Editing a nanobody against a DUF3227 domain protein

The target is a DUF3227 domain-containing protein from the TACK group, and the sequence used may be just one domain of it. The site is mostly helical, with aromatic side chains among many charged ones.

Target: MANWGARRGFVEVLRHVFRRFLCSSLGESAGEAVLFFLERDLGRDPFEVLWDDPGAFYSALERIFGAGAKVIMNILTAGVNGECGLNMSPERFIELMRSGSVKEIQSLLRKIAESYKSKEDGTK

Starting nanobody: QVQLVESGGGLVQAGGSLRLSCAASGFDFSSHVMYWYRQAPGKEREWVAAISGSGALKEYADSVKGRFTISRDNAKNTVYLQMNSLKPEDTAVYYCYVHADGSYWGQGTQVTVSA

In silico complex, binder last:
Amino acid sequence: MANWGARRGFVEVLRHVFRRFLCSSLGESAGEAVLFFLERDLGRDPFEVLWDDPGAFYSALERIFGAGAKVIMNILTAGVNGECGLNMSPERFIELMRSGSVKEIQSLLRKIAESYKSKEDGTK
Amino acid sequence: QVQLVESGGGLVQAGGSLRLSCAASGFDFSSHVMYWYRQAPGKEREWVAAISGSGALKEYADSVKGRFTISRDNAKNTVYLQMNSLKPEDTAVYYCYVHADGSYWGQGTQVTVSA
């Protein structure tokens, strides 16, 4: 584990960033609804689940939103690419989540949190 | 550090009303779903209600629908539970709860509904 997120509000950083990805694309109401129903379905903080068990995160999106899960993943992939300077396809991101590629997902999430903190500090 | 402090519990006759409050601190309150749970003597803790960060989305357990209303005031970092038409089976300790990089519970407030 990269260890920078688990003890010091790492999950709060991911929540802020991913909420921004969703809300900027869907609007505040729809973005909030995605996160609300996801949390209600999982019974846990969605971003703890994303870190521990990305397959369960994706399965919950499919369970709640059906075909809309892919639209949400398109939005999240675009946000991840923009934040990390990547060009990953949504299909590749979904495959990483479904296959339980936990270490690769955690590497991406760490990059997002580091990028956010670097921009918040105003230097680099 | 996350802190949740409930208040407003008490003894009330069946058919009566109570309003619970939960003062929250130590996290970005307006961005988090807030919850009420309850635990009756000898029973497992059960979910009662949930409210989205803005307050626009609300869900209730079937046993309280139509009688309880969850609300929040983000300027005061406070979540509320208005409980109407109270029944003896609503007797429990009521807990405020949040997922905020972990599970955080208040210390609870006792609600007792007499027949």

Numbering is sequential along each chain, not by an antibody scheme. All structures are predicted and all outcomes come from scoring their interfaces, so nothing here is measured. Each trial edits the nanobody and is compared with the best design so far, called the parent sequence.

Trial 1. What do S54→D and G102→Y do? S54 in CDR2 hydrogen-bonds to target E32, and the backbone of G102 in CDR3 bonds to target E48.

Result: The variant comes out far behind in the prediction and cannot be placed reliably. Aspartate may repel target E32, though the tyrosine could also be responsible.

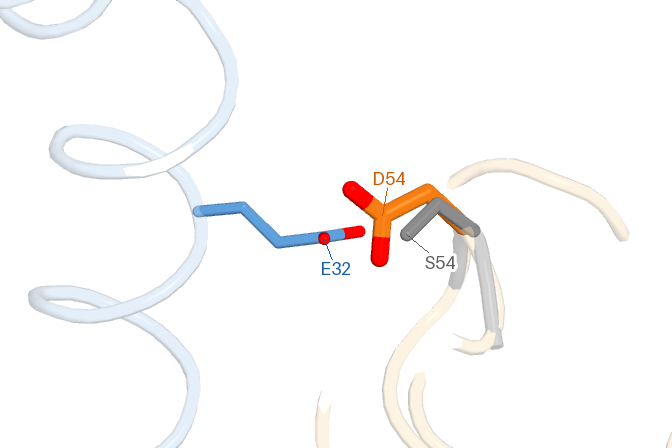
S54→D near target E32, laid onto the parent's pose, with the old side chain gray, the new one orange and target residues blue. Throughout, dashed lines are the polar contacts of just the one model drawn; only those that persist from model to model count as bonds in the text.

Trial 2. How do E59→V and A100→Y fare? E59 in CDR2 lies against target F36 and forms a salt bridge with R40, while A100 in CDR3 only grazes target E12 and D45.

Result: The pair ranks far lower, with no dependable pose. Valine cannot form the salt bridge, and tyrosine may be too bulky.

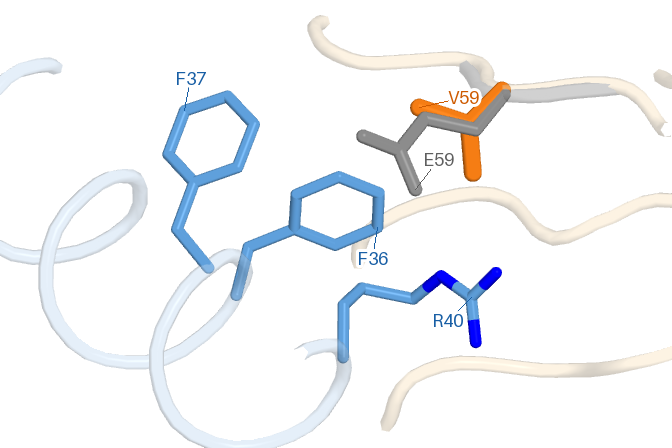
E59→V laid onto the parent's pose, with target F36, F37 and R40.

Trial 3. What follows from S52→A and S54→Y in CDR2? S52 rests against target E32 and F36, and S54 hydrogen-bonds to that same glutamate.

Result: This design is far inferior by the score, and its placement is uncertain. The loop may need small or polar residues beside target E32.

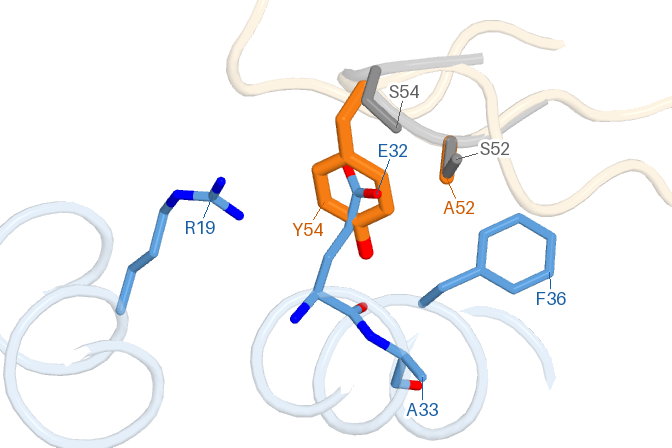
S54→Y and S52→A laid onto the parent's pose, near target E32, A33 and F36.

Trial 4. What about L57→I with G102→D? L57 in CDR2 covers target A33, F36 and F37, and G102 has its backbone bond to target E48.

Result: The variant ranks about level, and the parent sequence stays. Isoleucine covers the same hydrophobic patch. D102 makes no steady contact, while binder D101 gains a salt bridge to target R8, so gains and losses may cancel.

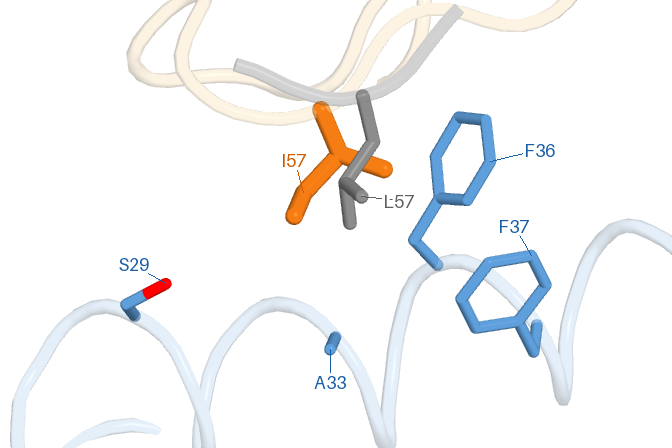
L57→I beside target A33, F36 and F37.

Trial 5. What happens with Y35→W and D101→L? Y35 in CDR1 hydrogen-bonds to target E39 and leans on R40. D101 in CDR3 touches target V11, makes a backbone bond with D45 and sits near the like-charged E48.

Result: The design comes out far behind, without a trustworthy pose. Tryptophan is larger and lacks the hydroxyl, a plausible cause, but the leucine is not tested alone.

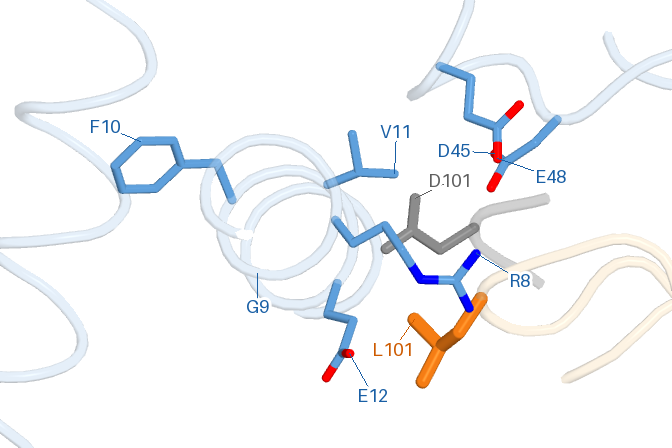
D101→L near target R8, V11, E12, D45 and E48.

Trial 6. How do Y35→Q and E59→F compare with the parent sequence? Both old residues touch target R40, with Y35 also bonding to target E39 and E59 meeting target F36.

Result: They rank far lower, and the prediction finds no reliable arrangement. Replacing two partners of target R40 at once may undermine this part of the interface.

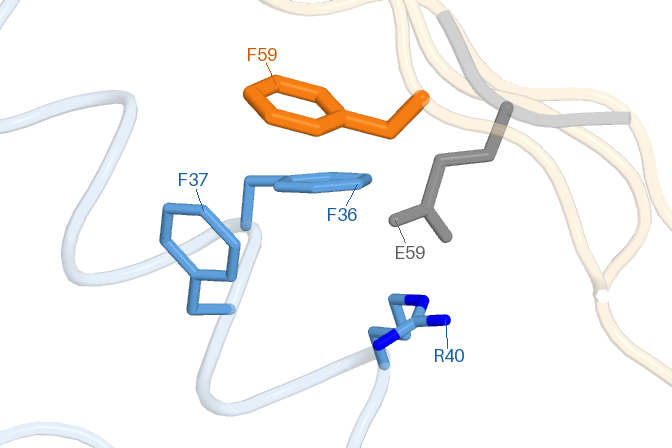
E59→F beside target F36, F37 and R40.

Trial 7. What do H32→Y and D101→E bring? H32 in CDR1 hydrogen-bonds to target E12 and R15, and D101 lies by target V11, D45 and E48.

Result: The variant is far inferior by the score. Y32 touches target R15 but loses the hydrogen bonds. E101 forms a salt bridge with target R8, yet also approaches E12. Lost bonds and charge repulsion may outweigh the new bridge.

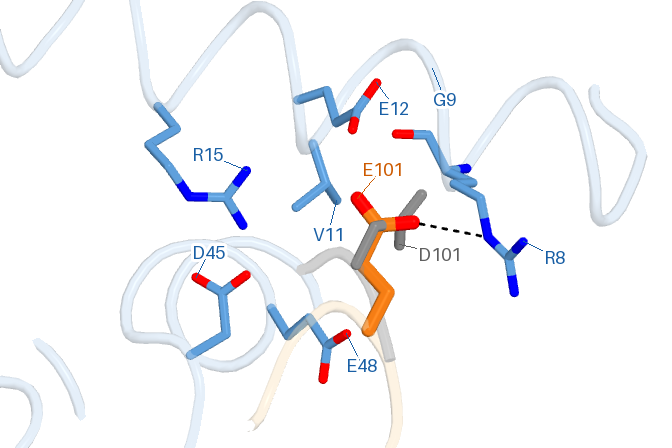
D101→E among target R8, V11, E12 and E48.

Trial 8. What is the effect of L57→V and D101→Y? L57 sits on target A33, F36 and F37, while D101 touches target V11 and holds a negative charge near E48.

Result: The pair comes out ahead in the prediction and becomes the parent sequence. V57 keeps the same partners. Y101 lies against target R8 and E12, hydrogen-bonds to E12 and makes a backbone bond with E48. A neutral ring probably suits these acidic neighbors better, although the edits are not separated.

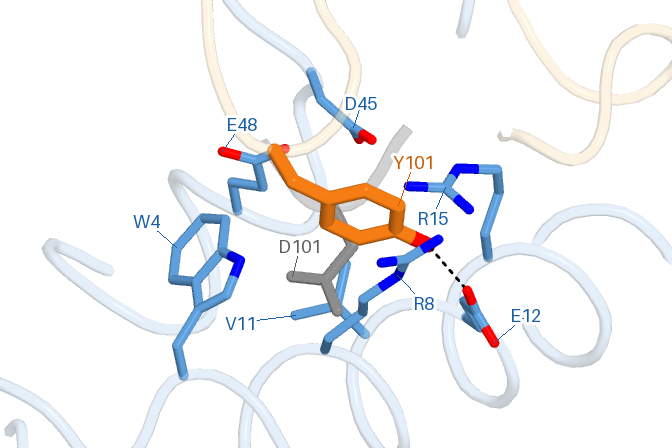
D101→Y among target R8, V11, E12, R15 and E48.

Trial 9. How do H32→F and G102→A perform? H32 now only brushes target R15 and D45, and G102 is at the fringe of target E48.

Result: The design ranks far lower. F32 rests on target R15, A102 adds little, and binder H99 loses its bond to the backbone of target D45. As with tyrosine earlier, an uncharged benzene ring at 32 may suit this charged corner poorly.

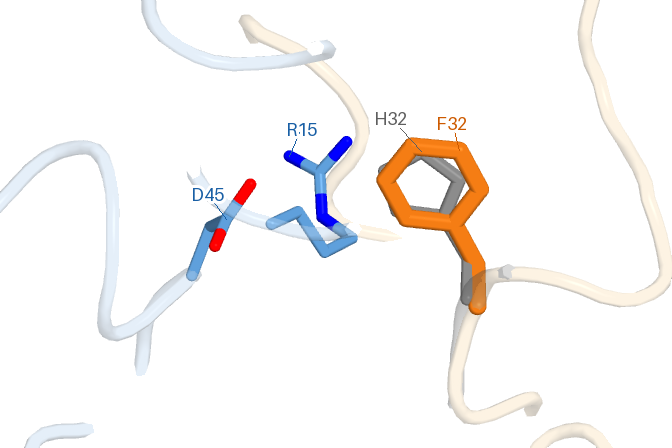
H32→F near target R15 and D45.

Trial 10. What comes of Y35→H and I51→T? Y35 bonds to target E39 and lies against R40, while I51 in CDR2 scarcely reaches target F36.

Result: The variant comes out behind. H35 keeps the hydrogen bond but no longer rests on target R40, and binder V57 loses target F37. T51 remains peripheral, so the shorter ring at 35 is the likelier cause.

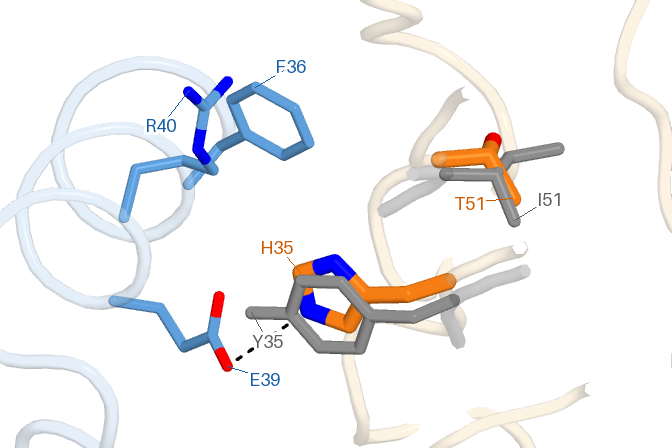
Y35→H and I51→T with target F36, E39 and R40.

Trial 11. What do I51→E and A56→I do in CDR2? I51 grazes target F36, and A56 grazes target S29 and E32.

Result: The score is essentially unchanged, and neither edit is kept. E51 stays marginal, while I56 settles against target E28 and S29. Extra contact at this rim seems to count for little.

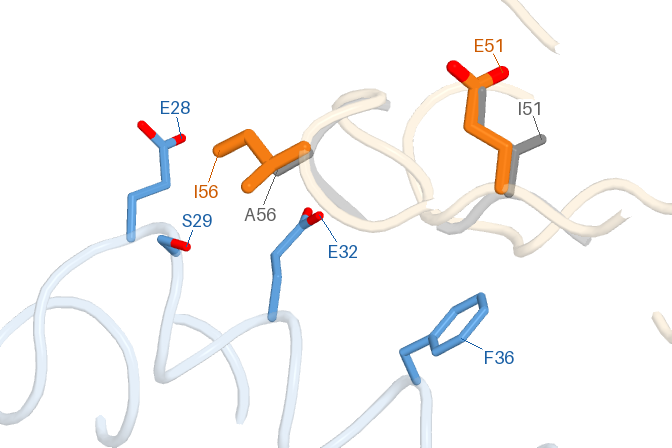
A56→I and I51→E near target E28, S29, E32 and F36.

Trial 12. What about A50→I and A56→H? A50 in CDR2 sits against target F36, while A56 lightly touches target S29 and E32.

Result: The design is far inferior by the score and has no credible pose. Since position 56 has already accepted a larger residue, crowding at 50 is the stronger suspect.

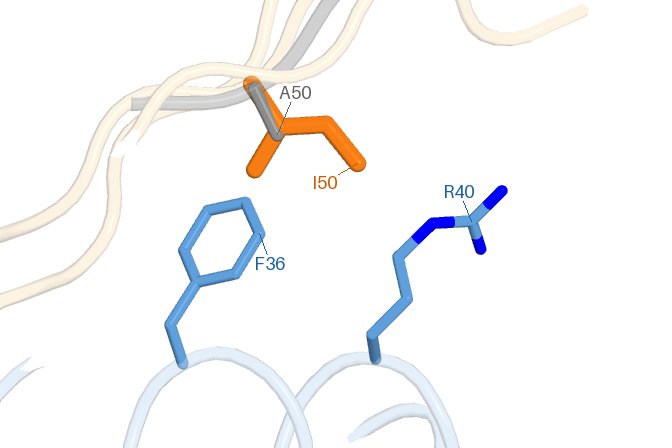
A50→I beside target F36 and R40.

Trial 13. How do V33→R and Y97→Q fare? V33 in CDR1 nestles against target F36 and E39, and Y97 in CDR3 just reaches target G43.

Result: The pair ranks far lower. R33 forms salt bridges with target E32 and E39, but the pose shifts, and binder S52 and S54 lose bonds to E32. Q97 has no steady contact. The long arginine may gain its bridges by displacing CDR2.

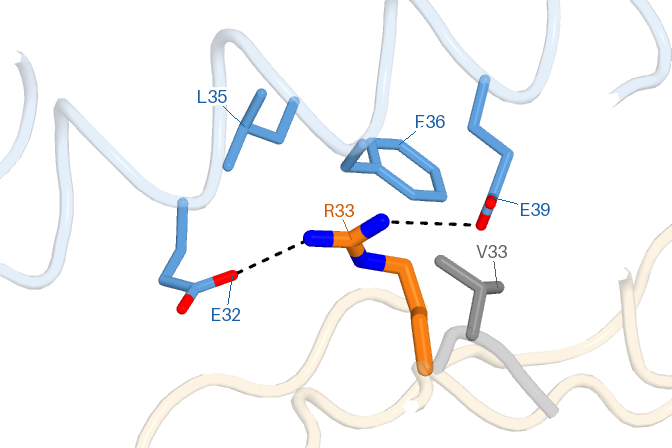
V33→R among target E32, L35, F36 and E39.

Trial 14. What does H32→R do alone? The histidine makes only slight contact with target R15 and D45.

Result: The edit is superior by the score and joins the parent sequence. R32 forms salt bridges with target E12 and D45, and binder Y101 gains contact with target E48 and the R8 backbone. Reaching the acids with a positive charge apparently outweighs lying beside target R15, something tyrosine and phenylalanine cannot do.

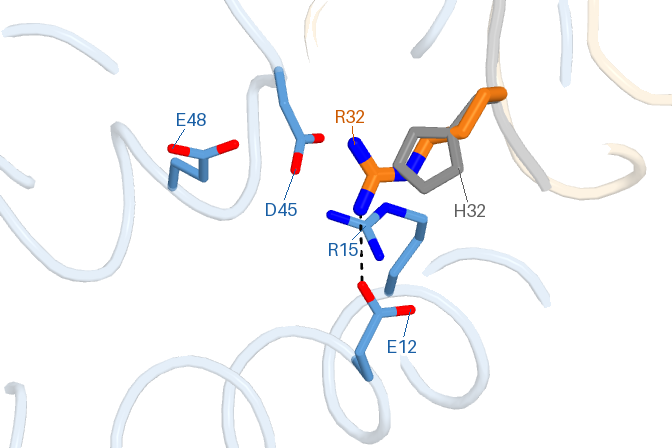
H32→R among target E12, R15, D45 and E48.

Trial 15. What follows from S31→G and S54→G? S31 in CDR1 skims target R15, and S54 bonds to target E32 through both backbone and side chain.

Result: The variant comes out about even, so the parent sequence stands. G31 remains peripheral. G54 keeps the backbone bond to target E32, and binder A56 adds another, which may compensate for the missing hydroxyl.

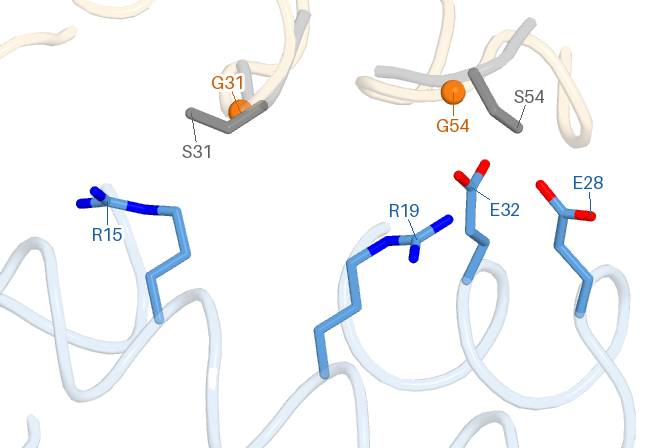
S54→G and S31→G with target R15, R19, E28 and E32.

Trial 16. What happens with A50→F and G55→N in CDR2? A50 lies against target F36, and G55 is at the edge of target E32.

Result: The design comes out far behind, with no reliable placement. A larger residue at 50 again accompanies a steep drop, suggesting limited room, though losing a flexible glycine could also matter.

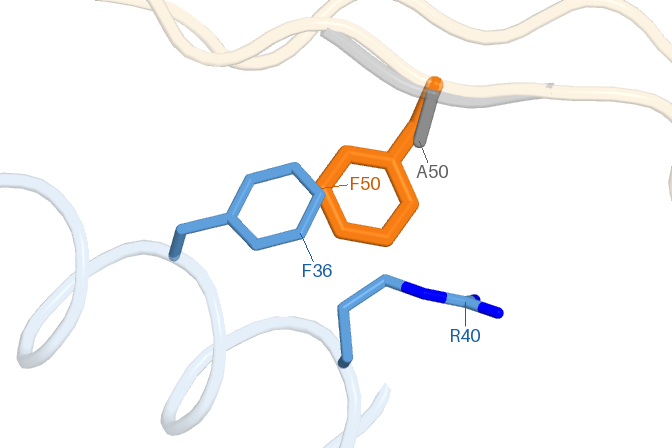
A50→F laid onto the parent's pose, beside target F36 and R40.

Trial 17. How do G53→T and H99→D perform? G53 in CDR2 hardly meets target E32, while H99 in CDR3 rests on target R44 and bonds to the D45 backbone.

Result: The pair ranks higher and becomes the parent sequence. T53 adds a hydrogen bond to target E32, a plausible source of the gain. D99 keeps the bond to target D45 but sits near the like-charged E39 and E48, so its contacts do not explain a benefit. Neither edit is tested alone.

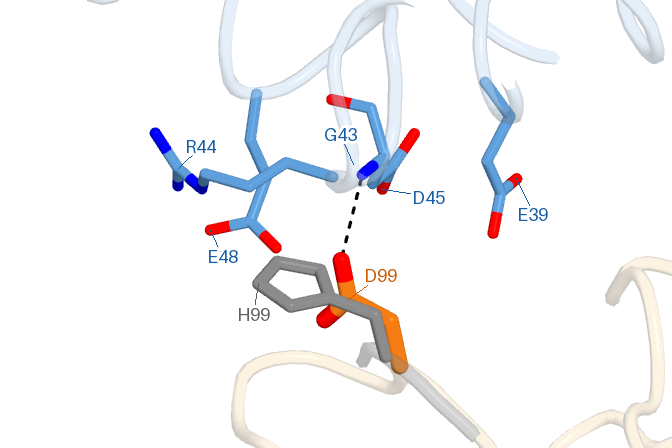
H99→D among target E39, R44, D45 and E48.

Trial 18. What does Y101→G do alone? The tyrosine lies across target R8, V11, E12 and E48, and hydrogen-bonds to E12, R15 and the R8 backbone.

Result: The variant is inferior by the score, and tyrosine stays. Glycine retains only a glancing contact with target E48, so the side chain appears to contribute directly to predicted binding.

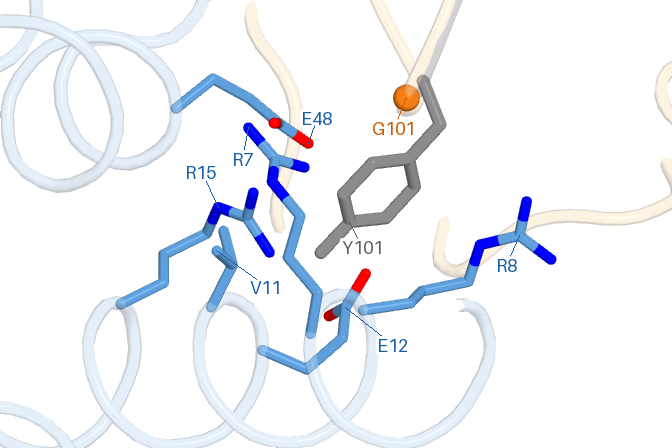
Y101→G near target R8, V11, E12, R15 and E48.

The best design overall comes from trial 17 and carries H32→R, G53→T, L57→V, H99→D and D101→Y. It ranks far higher than the start, and its interface is predicted with confidence.

Final nanobody: QVQLVESGGGLVQAGGSLRLSCAASGFDFSSRVMYWYRQAPGKEREWVAAISTSGAVKEYADSVKGRFTISRDNAKNTVYLQMNSLKPEDTAVYYCYVDAYGSYWGQGTQVTVSA

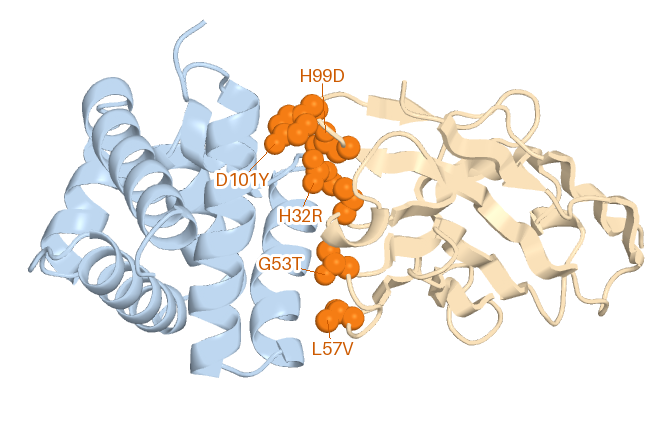
The final complex, with the target pale blue, the binder pale orange and side chains that differ from the start as orange spheres.

Around target F36, the predictions favor compact hydrophobic residues: binder V33, A50 and an aliphatic side chain at 57. Beside them, binder Y35 bonds to target E39 and joins framework W47 against target R40, which pairs with binder E59. Target E32 is best met by small hydrogen-bonding residues at binder positions 52 to 54, with glycine tolerated at 54. Near target E12, the predictions favor arginine at binder position 32 and tyrosine at 101, the two choices supported by single edits.

They disfavor glycine at 101 and, judging from paired edits, bulk at 33 or 50, tyrosine or phenylalanine at 32, aspartate or tyrosine at 54, and replacing Y35 or E59. New salt bridges appear to help only when the surrounding interface stays intact.